# Side-chain requirements of an antibody Fv directed at FliW

The starting design was an antibody Fv modelled against the flagellar assembly factor FliW from Bacillaceae.

Target sequence: MNIKTRYHEEIEVSKEDIIYFGSGIPGFPEDKEFINLPLGMDSSFSILQSINNEELGFVIAEPFSFFKEYEFDLDESVITQLKIKDKTDIIIYSIVTLGDSLATSTVNLQAPIIINKRESLGKQAILNTDKYHTKHVLATKKQMGQEG

Starting design: VH: EVQLVESGGGLVQPGGSLRLSCAASGFTISDYGMNWVRQAPGKGLEWVGEILSKDWGGTTHYAESVKGRFTISRDDSKNSLYLQMNSLKTEDTAVYYCARGPAPTDYLGGPEARKFPWGQGTTVTVSS VL: DIVMTQTPLSLSVTPGQPASISCKSSQSFDEFLARLFRNWVLQKPGQSPQRLIYETSVRDSGVPDRFSGSGSGTDFTLKISRVEAEDVGVYYCMQLGGYITFGQGTKLEIK

Here is the predicted structure of the unmutated complex.
């Protein structure tokens, strides 16, 4: 099927590439089907694009690229909902908040996007810890200069 | 519909002070980073300073050439931006513009988030 | 500090001919995030600066399609496919790396 996107124009989407978010994403409960669109072979960022809403995409990053010590345990409810059987099934992304500039952009480490790549199921999970927050500075001048 | 109108420019002697205002309409000023930009006669555009959006703590930053002499502030109730200029020098003579930066956003929405609207400018002349 | 280097600083063009203006940032950024914050501004004679292009390549409302922007890495470019008399003015590249940074400007004149 073909969908329209803001930054990738019109693209062809295979059913196997669609990730189902049973509860949507907080603030967007009716958007349940997303595709991960890479932003180039060397970029740490991609867009989690809604299939049904051309205007809806989340900039996401692999948080481990920027925060080496990032770690957490998944709640059993998340494991059950996403049908996770093996840690190798799991992909973790963090939503990027675009700030006033590149230097003020942040990542949400408190509420990661959890994807089971085998089952094509996803959820934004809220971590039960005080260790992480919704706004961690994404870029220092070094990270913006590609030391990430 | 988005509009920025600067005022408060004029003639002032070196060492003097002046306060510029920028009235915003068509958007909520505290949702955006706001900037002052100036242009000396016959010269290019020069960034003067910024105040970040309320969500980012409303912190201010200044070009080295004005740091310690200029102060940016915002009045959310009047939807207005201000530039307090002290210890003015002849090299501060310029047209001063206010400009809206992009809004912080968690998701990609419509096209307005990354636009950078400008005011029409107000002239400051520092001369004895 | 980020420095934006704009070339050429002056350009004299016969009407109907193309023009190209280049801008180079002293600092590189992640390409997608950098793409969102690259701009071109036009100041016509006797007027205030006006936005022309934002997000590297998106024309602002009312900008003719003879203007196009592109860029990658530290470099971005404004092209005018066929210069018209109304295009006279000074063109500035602009970037929101840590704060707003402008190029020196390119004065476009009709030959």
């Amino acid at each position: 099927m073909n969908i329209k996107t803001r930054y990738h124009e019109e693209i062809e989407v295979s059913k196997e590439d669609i990730i189902y978010f049973g509860s949507g994403i907080p603030g967007f409960p009716e958007d349940k089907e997303f595709i991960n669109l890479p932003l180039g072979m060397d970029s740490s960022f991609s867009i989690l694009q809604s299939i049904n809403n051309e205007e809806l995409g989340f900039v996401i990053a692999e948080p481990f690229s920027f925060f080496k010590e990032y770690e957490f345990d998944l709640d059993e409810s998340v494991i059950t909902q996403l049908k996770i059987k093996d840690k190798t099934d799991i992909i973790i992304y963090s939503i990027v908040t675009l700030g006033d500039s590149l230097a003020t952009s942040t990542v949400n480490l408190q509420a990661p996007i959890i994807i089971n790549k085998r089952e094509s199921l996803g959820k934004q999970a809220i971590l039960n810890t005080d260790k992480y927050h919704t706004k961690h500075v994404l870029a220092t001048k070094k990270q913006m200069g590609q030391e990430g | 519909e988005v509009q920025l109108v600067e005022s408060g420019g004029g003639l002032v002697q070196p060492g003097g002070s002046l306060r510029l205002s920028c009235a915003a309409s068509g958007f909520t000023i505290s949702d955006y980073g706001m900037n002052w930009v100036r242009q000396a006669p016959g010269k290019g555009l020069e960034w003067v300073g910024e105040i970040l959006s309320k969500d980012w703590g409303g912190t201010t930053h200044y070009a080295e050439s004005v740091k310690g002499r200029f102060t940016i502030s915002r009045d959310d109730s009047k939807n207005s931006l201000y530039l307090q200029m002290n210890s003015l020098k002849t090299e501060d003579t310029a047209v001063y513009y206010c400009a809206r930066g992009p809004a912080p956003t968690d998701y990609l929405g419509g096209p307005e988030a990354r636009k950078f609207p400008w005011g029409q400018g107000t002239t400051v002349t520092v001369s004895s | 500090d980020i420095v934006m280097t704009q070339t050429p600083l002056s350009l004299s063009v016969t009407p109907g001919q193309p023009a190209s203006i280049s801008c180079k940032s002293s600092q590189s950024f992640d390409e997608f995030l950098a793409r969102l914050f690259r701009n071109w501004v036009l100041q016509k004679p006797g007027q205030s600066p006006q936005r022309l292009i934002y997000e590297t390549s998106v024309r602002d409302s009312g900008v003719p399609d003879r203007f196009s922007g592109s860029g990658s890495g530290t470099d971005f470019t404004l092209k005018i496919s066929r210069v018209e008399a109304e295009d006279v003015g000074v063109y500035y590249c602009m970037q929101l790396g840590g704060y707003i940074t402008f190029g020196q400007g390119t004065k476009l004149e009709i030959k």

Residues are numbered sequentially along each chain. In CDR-H3, heavy-chain Tyr107 lay against target Phe28, Leu56 and Phe58, and heavy-chain Leu108 against target Tyr7, Ile47 and Val59. Heavy-chain Thr105 and Leu108 made backbone hydrogen bonds with target Leu98 and Gly57, respectively. Light-chain Phe29, Leu33 and Phe37 gathered around target Leu102, while light-chain Glu55 formed a salt bridge with target Arg6.

Each design was compared with the best so far, termed the reference. However plausible, all structures and binding effects were computed rather than measured.

## 1. Heavy-chain Leu108→Tyr/Arg114→Val

With the starting design as the baseline, Leu108→Tyr/Arg114→Val sharply lowered predicted affinity. Leu108 had occupied a hydrophobic patch, whereas Arg114 only grazed target Leu98 and Gly99. The variant could not be placed reliably; tyrosine may have been too bulky, although neither mutation was isolated.

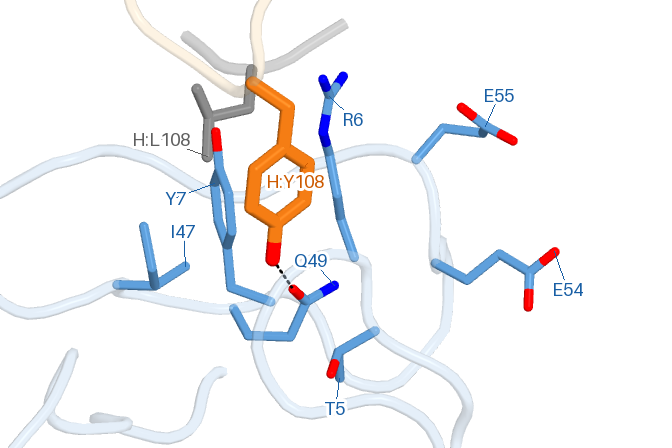
Heavy-chain Leu108→Tyr is shown with the old side chain in gray, the new in orange, and target residues including Arg6, Tyr7 and Ile47 in blue. Here and below, any dashes link polar atoms that lie close in one sampled model; the discussion ignores those that don't recur across predictions.

## 2. Light-chain Leu96→Thr/Gly97→Ala

In the Leu96→Thr/Gly97→Ala variant, the modelled hold on FliW was much stronger. Thr96 gave up a backbone hydrogen bond to target Leu102, but Ala97 kept its own and added packing against that leucine. Heavy-chain Trp56 also reached target Val137, and heavy-chain Arg114 bonded to the backbone of target Gly99. The pair, which perhaps seated this target loop more snugly, was carried forward.

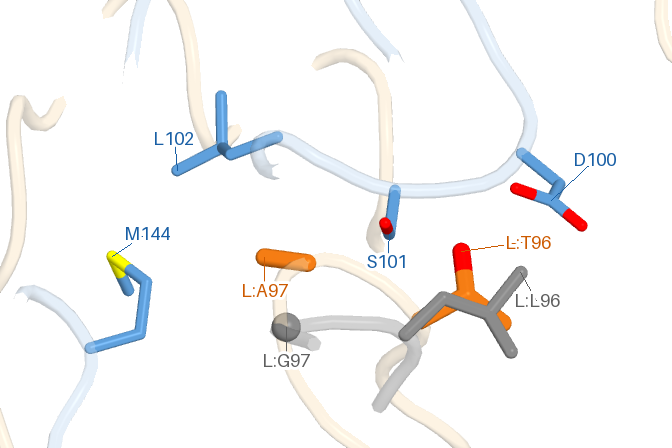
Light-chain Leu96→Thr/Gly97→Ala is shown beside target Asp100, Ser101 and Leu102.

## 3. Heavy-chain Leu108→Asn/Arg114→Thr

The predicted change in binding for Leu108→Asn/Arg114→Thr was a decrease. Asn108 lost the leucine's packing and backbone bond, Thr114 lost the bond to target Gly99, and heavy-chain Tyr107 withdrew from target Phe28 and Leu56. A polar amide probably suited the hydrophobic patch poorly.

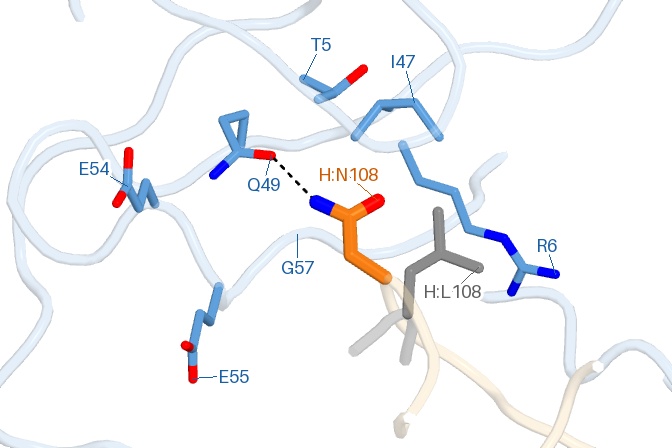
Heavy-chain Leu108→Asn is shown near target Arg6, Ile47 and Gly57.

## 4. Light-chain Arg35→Lys/Val58→Ile

Relative to the reference, Arg35→Lys/Val58→Ile kept predicted affinity near baseline and was not retained. Lys35 lost the arginine's contact with target Tyr7, but Ile58, branched and nonpolar like valine, still rested on target Arg6 and Tyr7.

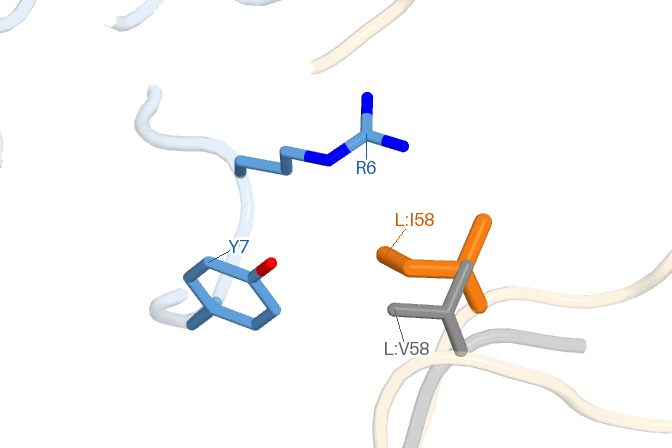
Light-chain Val58→Ile is shown with target Arg6 and Tyr7.

## 5. Heavy-chain Gly33→Thr

With Gly33→Thr, the computed hold was stronger, and this design became the reference. Glycine had scarcely reached target Asp100, whereas threonine packed against it and formed a hydrogen bond. Supplying a donor to this acidic residue apparently outweighed the new proximity of negatively charged heavy-chain Glu50.

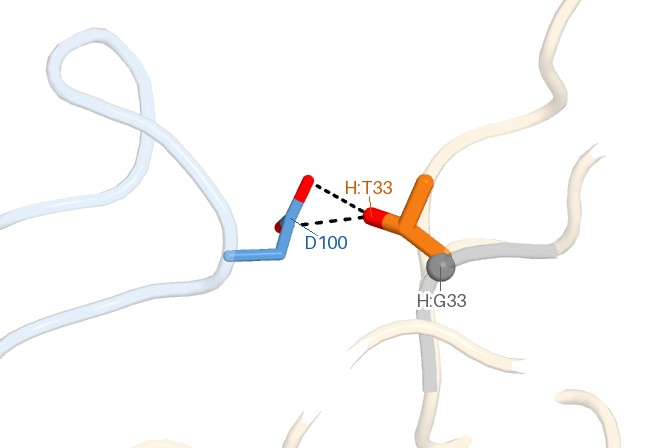
Heavy-chain Gly33→Thr is shown beside target Asp100.

## 6. Heavy-chain Asp106→Gly/light-chain Phe37→Arg

For Asp106→Gly/Phe37→Arg, the prediction was a large decrease in binding, with no dependable complex. Asp106 had hydrogen-bonded to target Thr97, and Phe37 had covered target Leu98, Asp100, Ser101 and Leu102. A charge beside these leucines, a more flexible CDR-H3, or both could have been responsible.

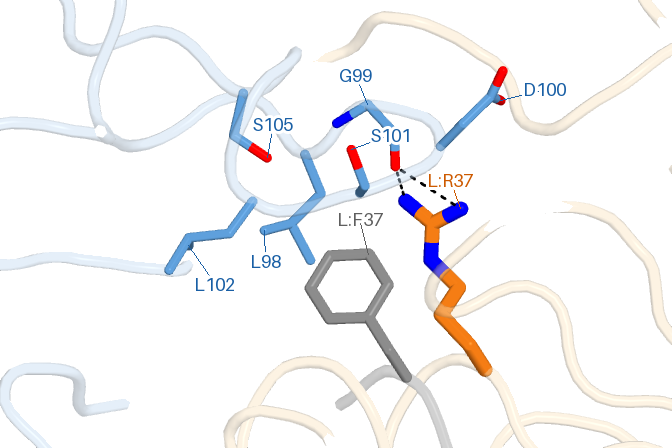
Light-chain Phe37→Arg is shown with target Leu98, Asp100 and Leu102.

## 7. Heavy-chain Thr105→Arg/light-chain Phe37→Tyr

Against the reference, Thr105→Arg/Phe37→Tyr lowered predicted affinity. Tyr37 gained hydrogen bonds to target Ser105 and the Gly99 backbone, but heavy-chain Arg114 lost its bond to that glycine. Arg105 kept its backbone bond, yet neither mutated position still packed against target Leu98. The added polar contacts seemingly did not repay these losses.

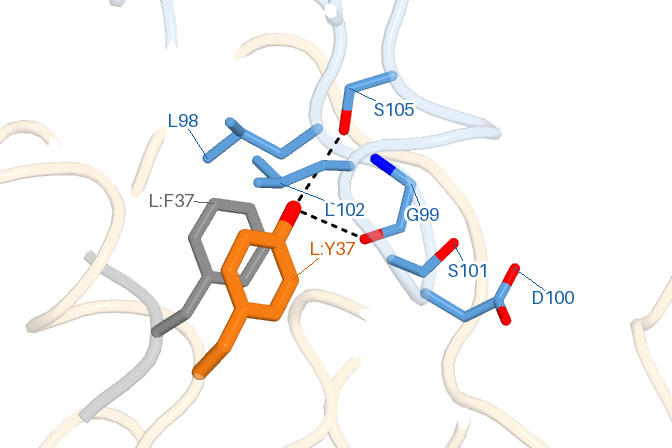
Light-chain Phe37→Tyr is shown near target Leu98, Gly99 and Ser105.

## 8. Heavy-chain Asp106→Asn/light-chain Phe32→Gly

The Asp106→Asn/Phe32→Gly variant was predicted to hold FliW more strongly and became the reference. Local contacts did not explain this, since Asn106 lost the bond to target Thr97 and Gly32 lost one to target Asp42. Elsewhere, light-chain Phe29 gained packing on target Leu102 and Ala139, and heavy-chain Leu52 on target Thr104, suggesting that the loops had resettled.

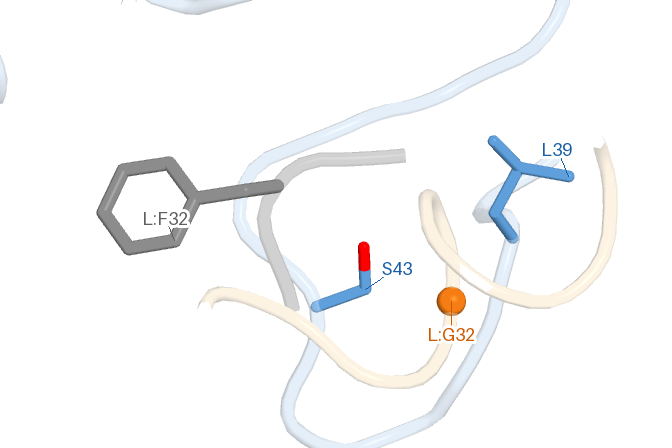
Light-chain Phe32→Gly is shown near target Leu39 and Ser43, with the old binder laid onto the new pose.

## 9. Heavy-chain Pro104→Tyr/light-chain Val58→Met

The computed effect of Pro104→Tyr/Val58→Met was a large decrease in binding. Pro104 had only skimmed target Thr97 to Gly99, and Val58 had rested on target Arg6 and Tyr7. No trustworthy arrangement emerged. Proline may have maintained the shape of CDR-H3, although methionine could also have contributed to the loss.

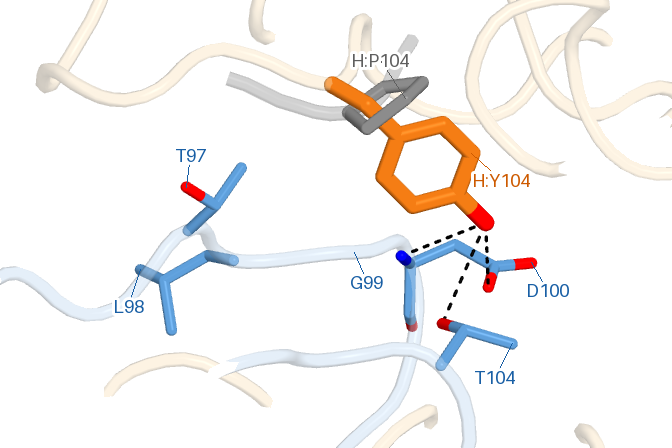
Heavy-chain Pro104→Tyr is shown beside target Thr97, Leu98 and Gly99.

## 10. Light-chain Arg35→Lys

On its own, Arg35→Lys left predicted affinity near that of the reference and was not kept. The side chain exchanged a bond to the backbone of target Tyr7 for one to target Leu39, apparently an even trade.

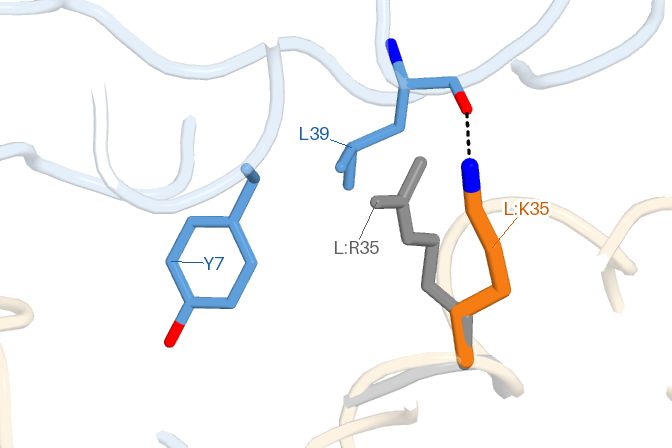
Light-chain Arg35→Lys is shown with target Tyr7 and Leu39.

## 11. Heavy-chain Pro102→Tyr

In the Pro102→Tyr variant, the modelled hold was weaker. Tyrosine still lay against target Asp100, but heavy-chain Arg114 lost a bond to the backbone of target Leu98. The proline's value probably lay in restraining the loop.

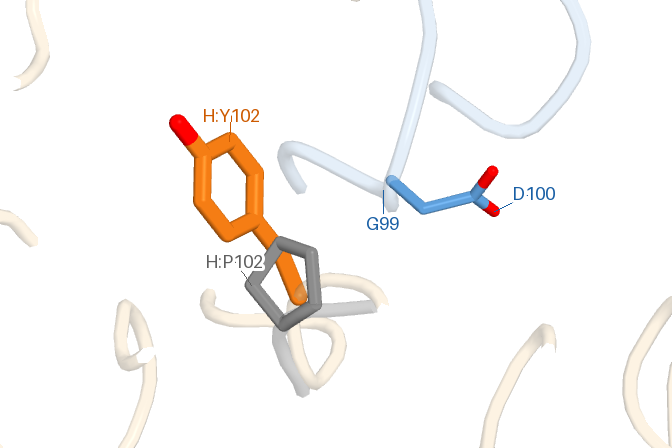
Heavy-chain Pro102→Tyr is shown beside target Gly99 and Asp100.

## 12. Light-chain Phe37→Leu

Essentially no change in binding was predicted for Phe37→Leu, and the reference stood. Of the ring's packing partners, leucine kept only target Leu102, while light-chain Glu31 and Arg35 gained contacts with target Asp42. A smaller nonpolar side chain seemed sufficient, perhaps helped by that compensation.

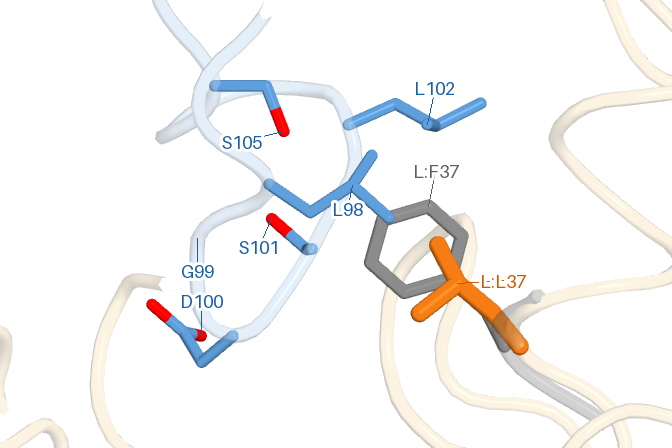
Light-chain Phe37→Leu is shown near target Leu98, Ser101 and Leu102.

## 13. Heavy-chain Gly101→His/light-chain Arg35→Val

Compared with the reference, Gly101→His/Arg35→Val kept expected affinity about level and was not adopted. His101 packed against target Asp100, and Val35 met target Leu39 instead of bonding to target Tyr7. Losses elsewhere, including heavy-chain Pro102's packing on target Asp100, may have offset the gains.

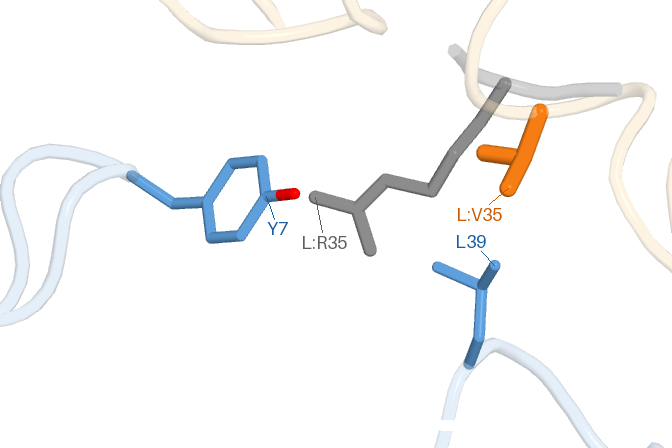
Light-chain Arg35→Val is shown with target Tyr7 and Leu39.

## 14. Heavy-chain Ala103→Ile/light-chain Leu33→His

With Ala103→Ile/Leu33→His, the predicted hold was far weaker, and the Fv's placement was uncertain. Leu33 had packed against target Phe45 and Leu102, whereas Ala103 merely brushed target Leu98. Polar histidine may have disrupted the hydrophobic cluster, or isoleucine may have crowded CDR-H3.

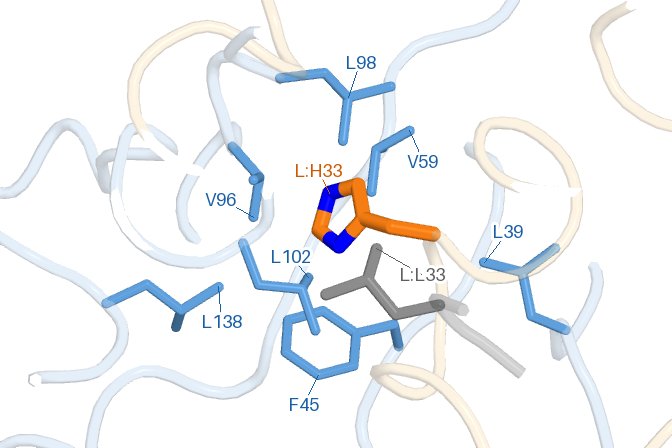
Light-chain Leu33→His is shown near target Phe45, Leu98 and Leu102, with the variant laid onto the earlier design's pose.

## 15. Heavy-chain Arg114→Asn/light-chain Tyr99→Thr

The computed change in binding for Arg114→Asn/Tyr99→Thr was negligible, and the reference remained. Asn114 lost the bonds to the backbone of target Leu98 and Gly99, and light-chain Thr99 no longer met target Gln146. These contacts appeared dispensable, pointing to heavy-chain position 108 as the likelier source of the losses in designs 1 and 3.

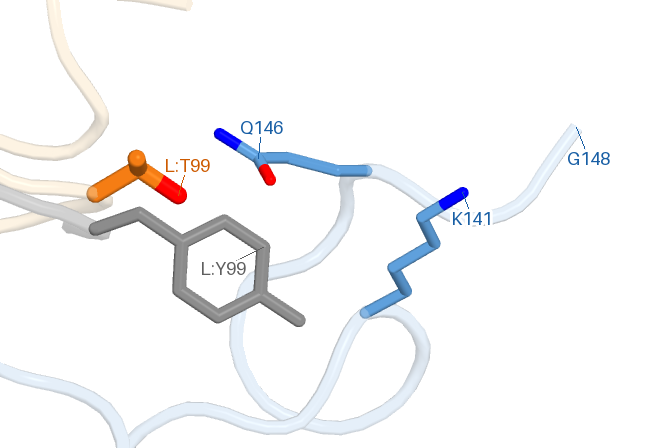
Light-chain Tyr99→Thr is shown near target Lys141, Gln146 and Gly148.

## The final design and what FliW favored

Design 8 was the best overall, with predicted binding far stronger than at the start. It carried heavy-chain Gly33→Thr/Asp106→Asn and light-chain Phe32→Gly/Leu96→Thr/Gly97→Ala.

Final design: VH: EVQLVESGGGLVQPGGSLRLSCAASGFTISDYTMNWVRQAPGKGLEWVGEILSKDWGGTTHYAESVKGRFTISRDDSKNSLYLQMNSLKTEDTAVYYCARGPAPTNYLGGPEARKFPWGQGTTVTVSS VL: DIVMTQTPLSLSVTPGQPASISCKSSQSFDEGLARLFRNWVLQKPGQSPQRLIYETSVRDSGVPDRFSGSGSGTDFTLKISRVEAEDVGVYYCMQTAGYITFGQGTKLEIK

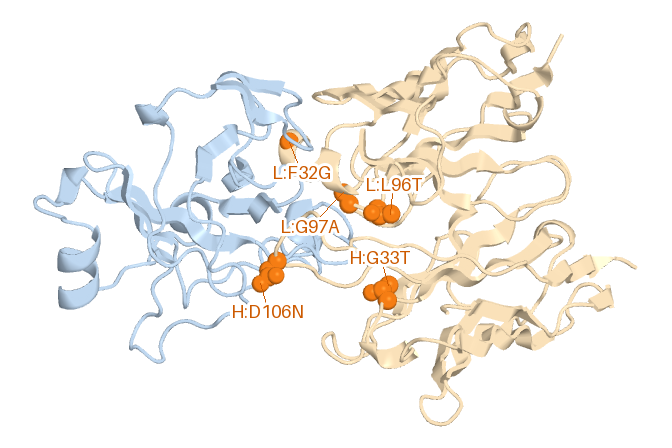
The final complex is shown with FliW in pale blue, the Fv in pale orange, and side chains differing from the start as orange spheres.

The predictions favored nonpolar packing supported by backbone hydrogen bonds to target Gly57, Leu98 and Leu102. On the heavy chain, this meant aromatic Tyr107 against target Phe28 and Phe58, aliphatic Leu108 against target Tyr7 and Val59, and a small hydrogen-bond donor at position 33 facing target Asp100. On the light chain, it meant Phe29, Leu33, Ala97 and either phenylalanine or leucine at position 37 around target Leu102, with acidic Glu55 paired to target Arg6. Light-chain position 35 was permissive.

The predictions disfavored tyrosine in place of heavy-chain Pro102. Less certainly, because the evidence came from paired mutations, they also argued against added bulk at heavy-chain positions 103 and 104, larger or polar residues at heavy-chain position 108, and polar or charged residues at light-chain positions 33 and 37.